Designing a minibinder for a BadM/Rrf2 family regulator

A phenylalanine sits on a helix of the target, with an arginine about one turn along. This greasy ring and its charged neighbor mark a site on a bacterial transcriptional regulator of the BadM/Rrf2 family, faced here by a 71-residue helical minibinder.

Target: MKVLTKNTDYAIRALLALAAEKGSYLSAKAIASGQDIPYQFLRRLLQEMIRHNLIVSKEGARGGFMLEKDPDAITVTQLIEIFQGKVQVSECMFRKQICGNRSRCVLRHEIMRIEQVVQSEFEKVTIGKLLRDLEAANRK

Starting binder: GEEKKRLRKELNNVMDKVFKISLKIHYQSELHDFLFDLLADPRMDDFLENASEEELRKEIEIWKRILAAIQ

The predicted pose of the binder on its target:
């Protein structure tokens, strides 16, 4: 069972690097080396972030990428929807074909309720909150 | 030279298409992890810089087969 995919995990890493450099452009190479993300894969993540208006880019020697949105406005639920899709805590086999069995339909309703709770909790987690938590941890 | 640059661009274009599909398949966690491991392979950056034309052409064909299998 996996709530966050590796695509979402790596996207969060890149956004934390950008949030830490608030108000400045950061190059793709600096993000890649600082977060240990392969450069070509990071380039693809950054393109999706531009498509969803999370970041902006600037050309040139002093260019790079910078957050467009307030870090406190970027929720983990939004990132899940961009980089993996709907929040799910179980495999789809309970969702597709099994509603002919009443016992499985009852369980499926409870799983869906739990998924809504998980989604609601991730709405409370923002890039800004994660950055503050990371900075607090590093002071120790 | 120019042919390697064209082949690197073609390879990246096919990989970009596979990447976009990977954004939509979270419910197939084994397939997602497989595609992630290929797309985020740390050796790919070095391969793109150092591969011969023949190696680039072979890799393009592999990625085209991957793309066809997951569409």
């Amino acid at each position: 069972m996996k709530v966050l995919t590796k695509n979402t995990d790596y996207a969060i890493r890149a956004l934390l690097a950008l949030a830490a450099e608030k108000g400045s452009y950061l190059s793709a190479k600096a993000i890649a080396s600082g977060q240990d993300i392969p450069y070509q894969f990071l380039r693809r993540l950054l393109q999706e972030m531009i498509r969803h208006n999370l970041i902006v880019s600037k050309e040139g020697a002093r260019g790079g990428f910078m957050l467009e949105k307030d870090p406190d406005a970027i929720t983990v639920t939004q990132l899940i929807e961009i980089f993996q899709g709907k929040v799910q805590v179980s495999e789809c086999m309970f969702r597709k074909q099994i509603c002919g069995n009443r016992s499985r339909c009852v369980l499926r309703h409870e799983i869906m309720r739990i998924e809504q709770v998980v989604q609601s909790e991730f709405e409370k987690v923002t890039i800004g909150k994660l950055l503050r938590d990371l900075e607090a941890a590093n002071r120790k | 030279g120019e042919e390697k640059k064209r082949l690197r661009k073609e390879l990246n274009n096919v990989m970009d298409k596979v990447f976009k599909i990977s954004l939509k398949i979270h419910y197939q966690s084994e397939l997602h992890d497989f595609l992630f491991d290929l797309l985020a392979d740390p050796r790919m950056d070095d391969f793109l810089e150092n591969a011969s034309e023949e190696e680039l052409r072979k890799e393009i064909e592999i990625w085209k087969r991957i793309l066809a299998a997951i569409q």

All structures here are models, so read every effect on binding as a prediction rather than a measurement. Every swap is in the binder, and each mutant is compared with the parent, the best design so far.

1. True or false: the Asn12 to Trp mutant is predicted to bind less tightly than the parent? False; binding is roughly equal. On the first helix, Asn12 hydrogen-bonds to target Arg44. Trp lies against target Gln40, Arg43 and Arg44 and makes a backbone hydrogen bond to Arg44. Binder Met15 loses its contact with that arginine, perhaps offsetting the gain. The parent stays.

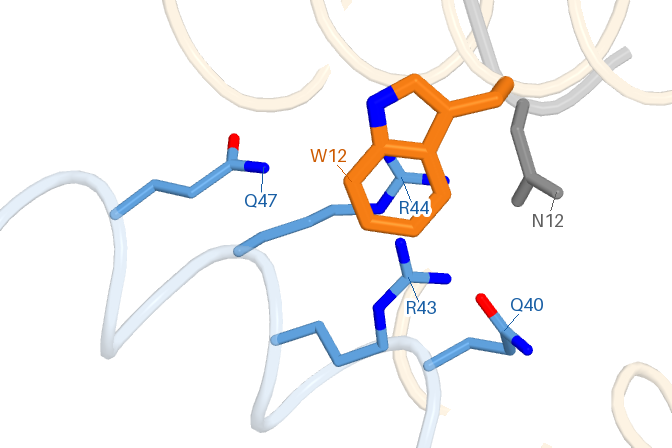
Asn12 to Trp beside target Gln40, Arg43 and Arg44, with the old side chain gray, the new one orange and target residues blue. Here and below, any dashes link polar atoms that lie close in one sampled model; the description keeps to bonds found in a majority of the models.

2. What does Phe19 to Gln do to predicted affinity? It lowers it sharply. Phe19, on the first helix, nestles among target Phe41, Arg44, Leu45 and Glu48. The mutant cannot be placed reliably, and a polar amide is probably a poor substitute for a ring on this largely greasy patch. Phe19 stays.

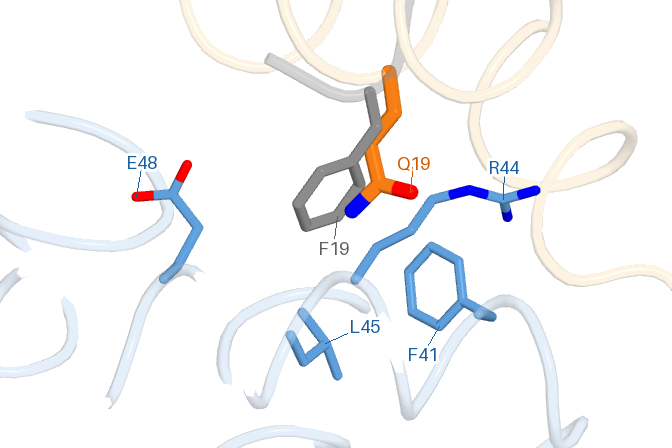
Phe19 to Gln with target Phe41, Arg44, Leu45 and Glu48.

3. Does Lys20 to Asp, with Asp45 to Pro, improve predicted binding? No, it is a regression, and the mutant's placement is uncertain. In the parent, Lys20 only grazes target Glu48, while Asp45 on the third helix hydrogen-bonds to the backbone of target Tyr39 and Gln40. Proline cannot make those side-chain bonds, and Asp20 might repel Glu48. Either could be responsible, and neither is kept.

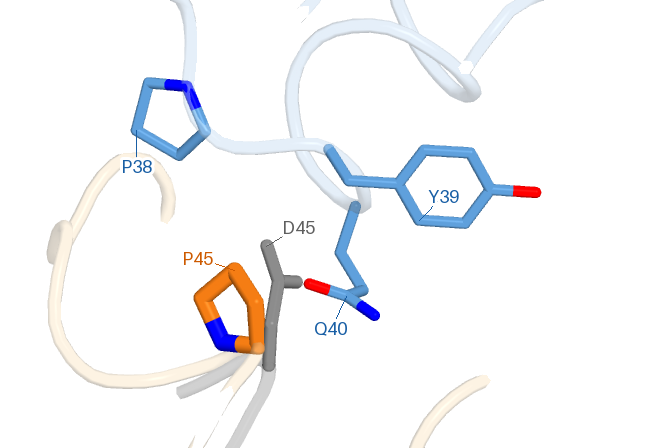
Asp45 to Pro with target Pro38, Tyr39 and Gln40.

4. Does Asn12 to Gln, with Met15 to Phe, sacrifice predicted binding strength? Yes, it does. Gln12 keeps the hydrogen bond to target Arg44 and adds one to target Gln40, while Phe15 rests on Arg44 as Met did. These contacts do not explain the loss. Both swaps are dropped.

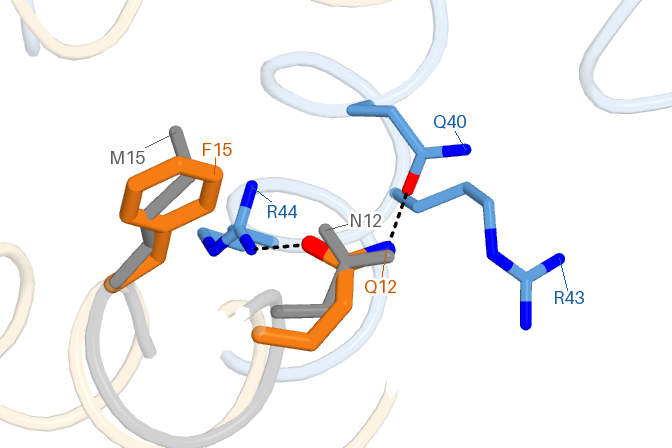
Asn12 to Gln and Met15 to Phe near target Gln40, Arg43 and Arg44.

5. Does modeled binding survive Asp33 to Pro intact? No, it weakens greatly, leaving no dependable binding geometry. Asp33, on the second helix, forms a salt bridge with target Lys2. Proline removes the charge and may also distort the helix, so the bridge need not be the whole story. Asp33 stays.

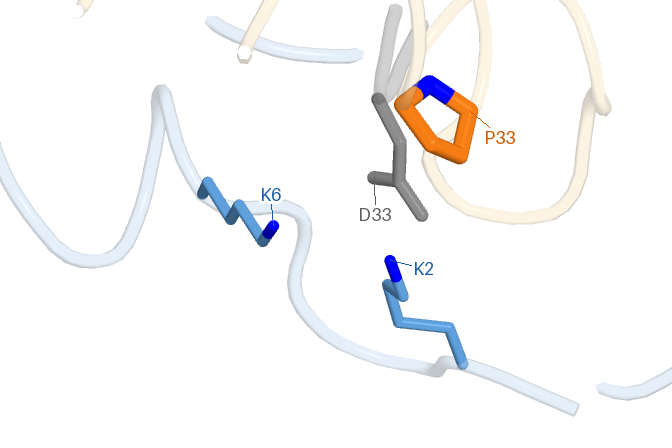
Asp33 to Pro, laid onto the parent's pose, with target Lys2 and Lys6.

6. True or false: Met15 to Ile, with Ala68 to Lys, loosens predicted binding? False; it tightens it. Ile15 leans on target Arg44 as Met did, and position 68, on the fourth helix, has no lasting target contact either way. Elsewhere, binder Tyr27 gains contacts with target Lys2 and Thr5, while binder Ser22 and His32 let go of target Asn7, and binder Asp37 of target Lys6. This shift may help, but neither swap can claim it alone. The mutant becomes the parent.

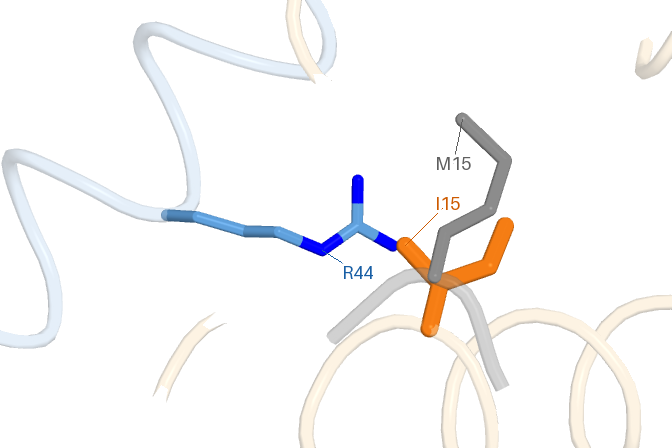
Met15 to Ile beside target Arg44.

7. What do Phe19 to Tyr and Leu39 to Phe do to predicted affinity? They lower it. Tyr19 gains a hydrogen bond to target Asn7 and still meets target Phe41 and Arg44, but loses target Leu45. Phe39, on the second helix, touches Phe41 as Leu did. The hydroxyl may pull ring 19 off its greasy seat, or the larger residue 39 may crowd it. Neither is kept.

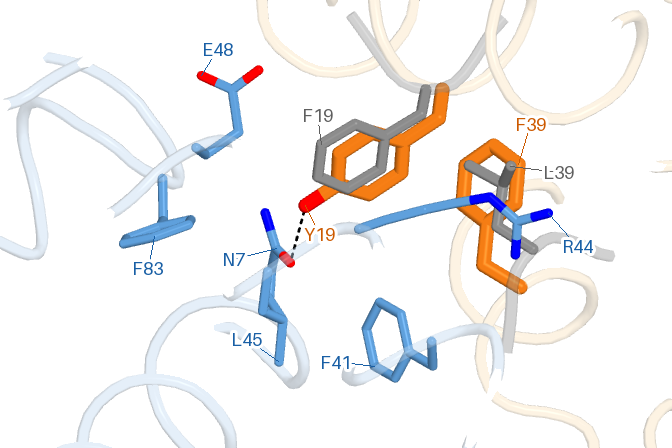
Phe19 to Tyr and Leu39 to Phe among target Asn7, Phe41, Arg44 and Leu45.

8. Is Ser22 to Tyr, with Leu48 to Gln, a predicted improvement? Yes, it is. In the parent, Ser22 on the first helix makes no consistent target contact. Tyr reaches across, hydrogen-bonding to target Asn7 and lying against both it and target Phe41. Gln48 touches target Gln40 as Leu did. The new contacts suggest Tyr22 as the cause, though the swaps come together. Both carry forward.

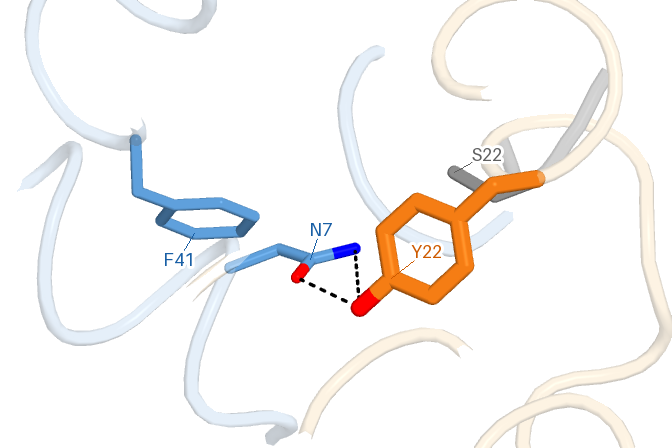
Ser22 to Tyr with target Asn7 and Phe41.

9. Does His26 to Asp sacrifice predicted strength? No, strength improves. His26, in the loop after the first helix, touches and hydrogen-bonds to target Gln88. Asp barely reaches it, and binder Gln28 loses its bond to the Gln88 backbone, so the contacts do not account for the gain. This mutant is the new parent.

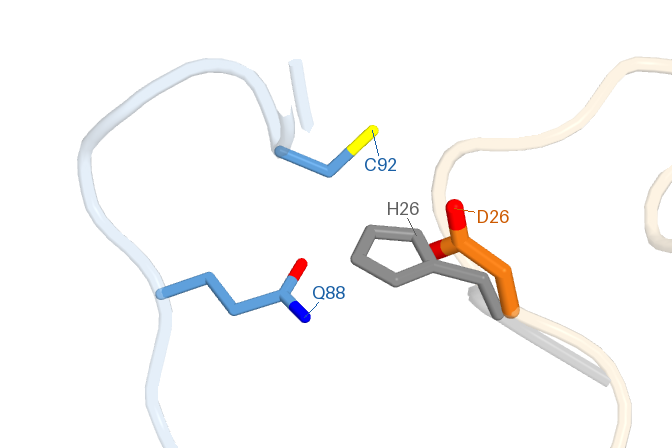
His26 to Asp near target Gln88 and Cys92.

10. Does predicted binding survive Tyr22 to Ile intact? No, it weakens. Ile only brushes target Asn7, giving up the hydrogen bond and the contact with target Phe41. A short, nonpolar side chain seems ill suited to reaching the Asn7 amide. Tyr22 stays.

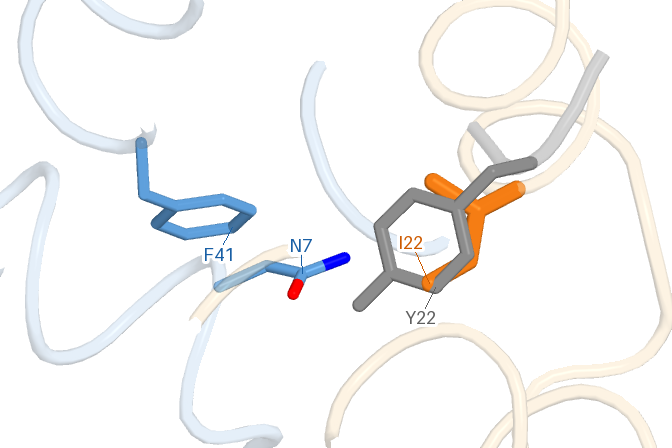
Tyr22 to Ile with target Asn7 and Phe41.

11. True or false: the Lys20 to Arg mutant should bind less tightly in the model? False; binding is about equal. Lys20 sits near the like-charged target Arg51. Arg adds a salt bridge to target Glu48 and rests against Arg51, but the charge conflict remains and may cancel the benefit. The parent stays.

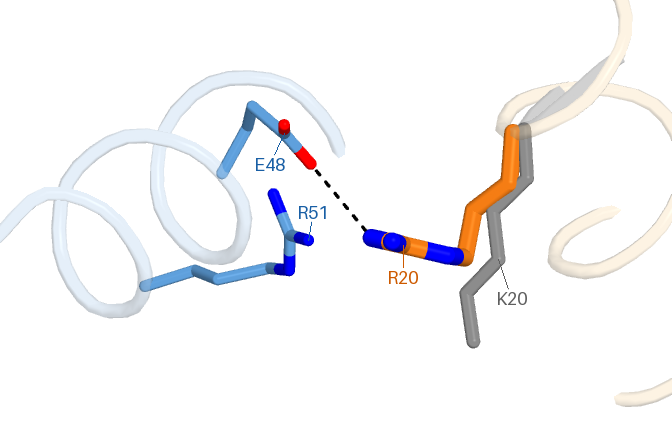
Lys20 to Arg with target Glu48 and Arg51.

12. What happens to computed affinity with Tyr22 to Gln and His32 to Asn? It is essentially unchanged. Gln22 keeps the hydrogen bond to target Asn7 but loses the ring's packing. Asn32, on the second helix, gives up the contact with target Thr5, while binder Phe19 picks up target Glu48. Set beside Ile22, this hints that the Asn7 bond matters more than the ring. Neither swap is adopted.

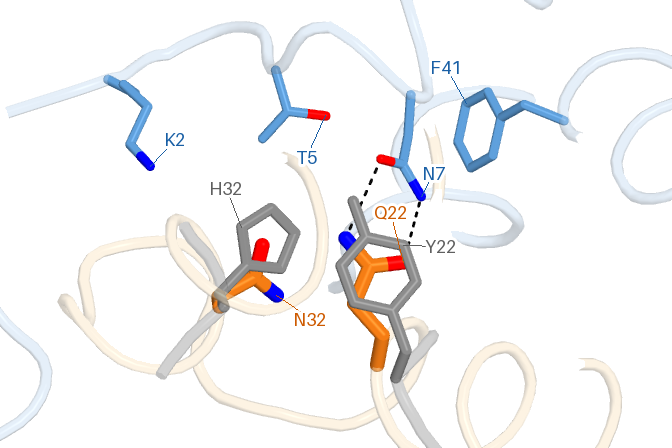
Tyr22 to Gln and His32 to Asn near target Thr5, Asn7 and Phe41.

13. Does Tyr27 to Val improve modeled binding? No, it is neither better nor worse. Loop residue Tyr27 touches target Lys2, Thr5, Gln84 and Gln88 and hydrogen-bonds to the backbone of target Lys86 and Gln88. Val keeps only the Thr5 and Gln84 contacts and a backbone bond to Lys2, which apparently suffice. Tyr27 stays.

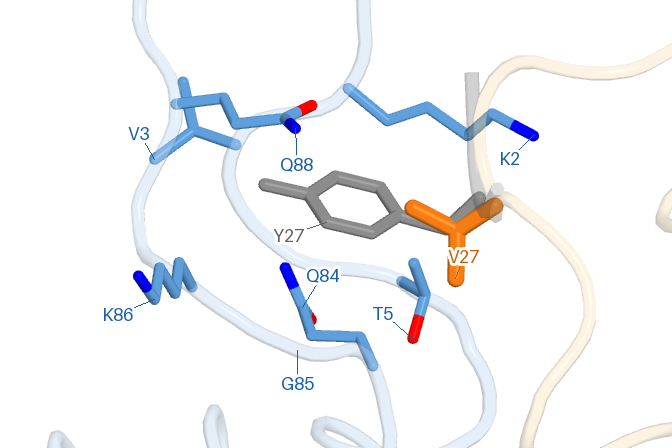
Tyr27 to Val among target Lys2, Thr5, Gln84, Lys86 and Gln88.

14. Do Tyr27 to Asp and Gln48 to Tyr sacrifice predicted strength? Yes, a great deal. Asp27 still meets target Lys2 and Thr5 and hydrogen-bonds to target Gln84, but loses target Lys86 and Gln88. Tyr48 presses on target Gln40, which Gln only skims. Since Val27 tolerates similar losses, the new charge at 27 or the bulk at 48 is a likelier cause. Both are dropped.

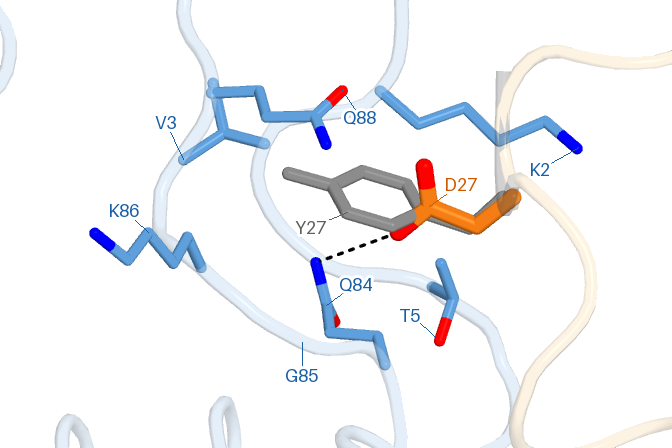
Tyr27 to Asp among target Lys2, Thr5, Gln84, Lys86 and Gln88.

15. Does predicted binding come through Ile15 to Glu and Asp16 to Glu intact? No, it weakens. Glu15 trades nonpolar contact with target Arg44 for a salt bridge. Glu16 keeps Asp's bridge to Arg44 but comes close to target Glu48. That repulsion, or the lost packing, may outweigh the added bridge. The parent stays.

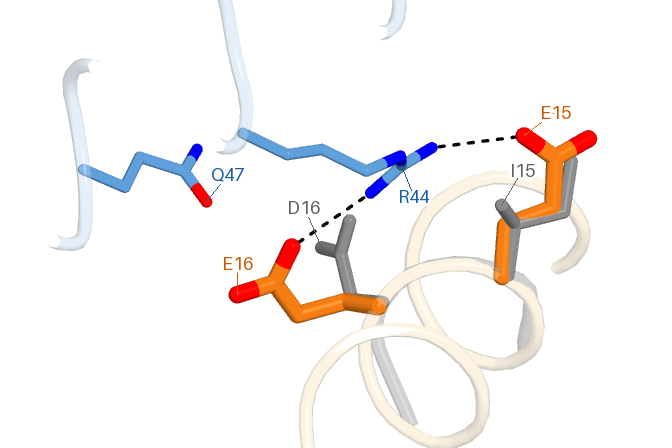
Ile15 to Glu and Asp16 to Glu near target Arg44 and Gln47.

16. True or false: Gln28 to Asn, with His32 to Asp, is expected to bind less tightly? True, far less tightly. Loop residue Gln28 lies against target Met1 and Lys2 and hydrogen-bonds to the Lys2 backbone; the shorter Asn barely makes contact. Asp32 leaves target Thr5, and binder Tyr27 loses its bonds to target Lys2 and Lys86. Because Asn32 also leaves Thr5 in a tolerated mutant, the loosened loop or the new charge seems more suspect. Neither swap is kept.

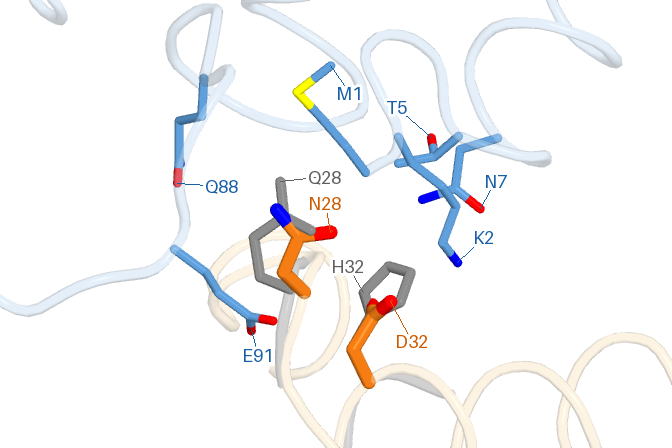
Gln28 to Asn and His32 to Asp near target Met1, Lys2, Thr5 and Glu91.

The best design is mutant 9, which carries Met15 to Ile, Ser22 to Tyr, His26 to Asp, Leu48 to Gln and Ala68 to Lys. It is predicted to bind far better than the start, with a confidently modeled interface.

Final binder: GEEKKRLRKELNNVIDKVFKIYLKIDYQSELHDFLFDLLADPRMDDFQENASEEELRKEIEIWKRILKAIQ

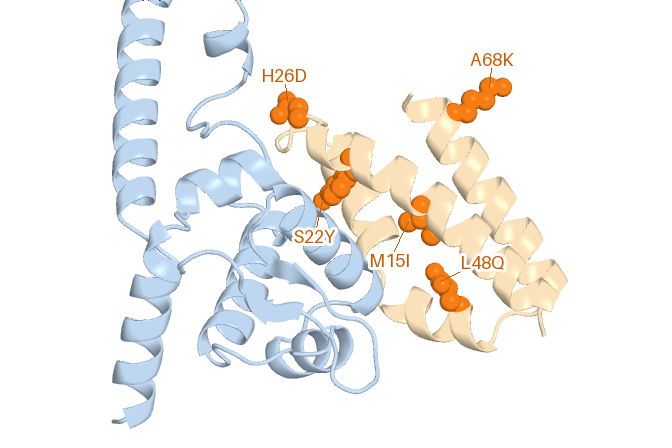
The final complex, with the target pale blue, the binder pale orange and side chains that differ from the start as orange spheres.

The predictions favor a nonpolar cluster around target Phe41, supplied by binder Phe19, Phe36, Leu39 and Ala40, with binder Leu23 against target Phe83. Target Arg44 is well served by nonpolar Ile15 and acidic Asp16. Binder position 22 appears to need a hydrogen-bonding side chain long enough to reach target Asn7, such as Tyr or Gln. In the binder's loop, the models prefer Asp to His at 26, accept Tyr or Val at 27, and retain Gln28 against the target's N-terminus. They also keep binder Asp33 paired with target Lys2, and binder Asp45 on the backbone of target Gln40.

In the binder, they disfavor Gln19, Ile22 and Pro33. Pro45, Tyr19, Phe15 and new acids at 15, 20, 27 or 32 also call for caution, though each appears only alongside another swap.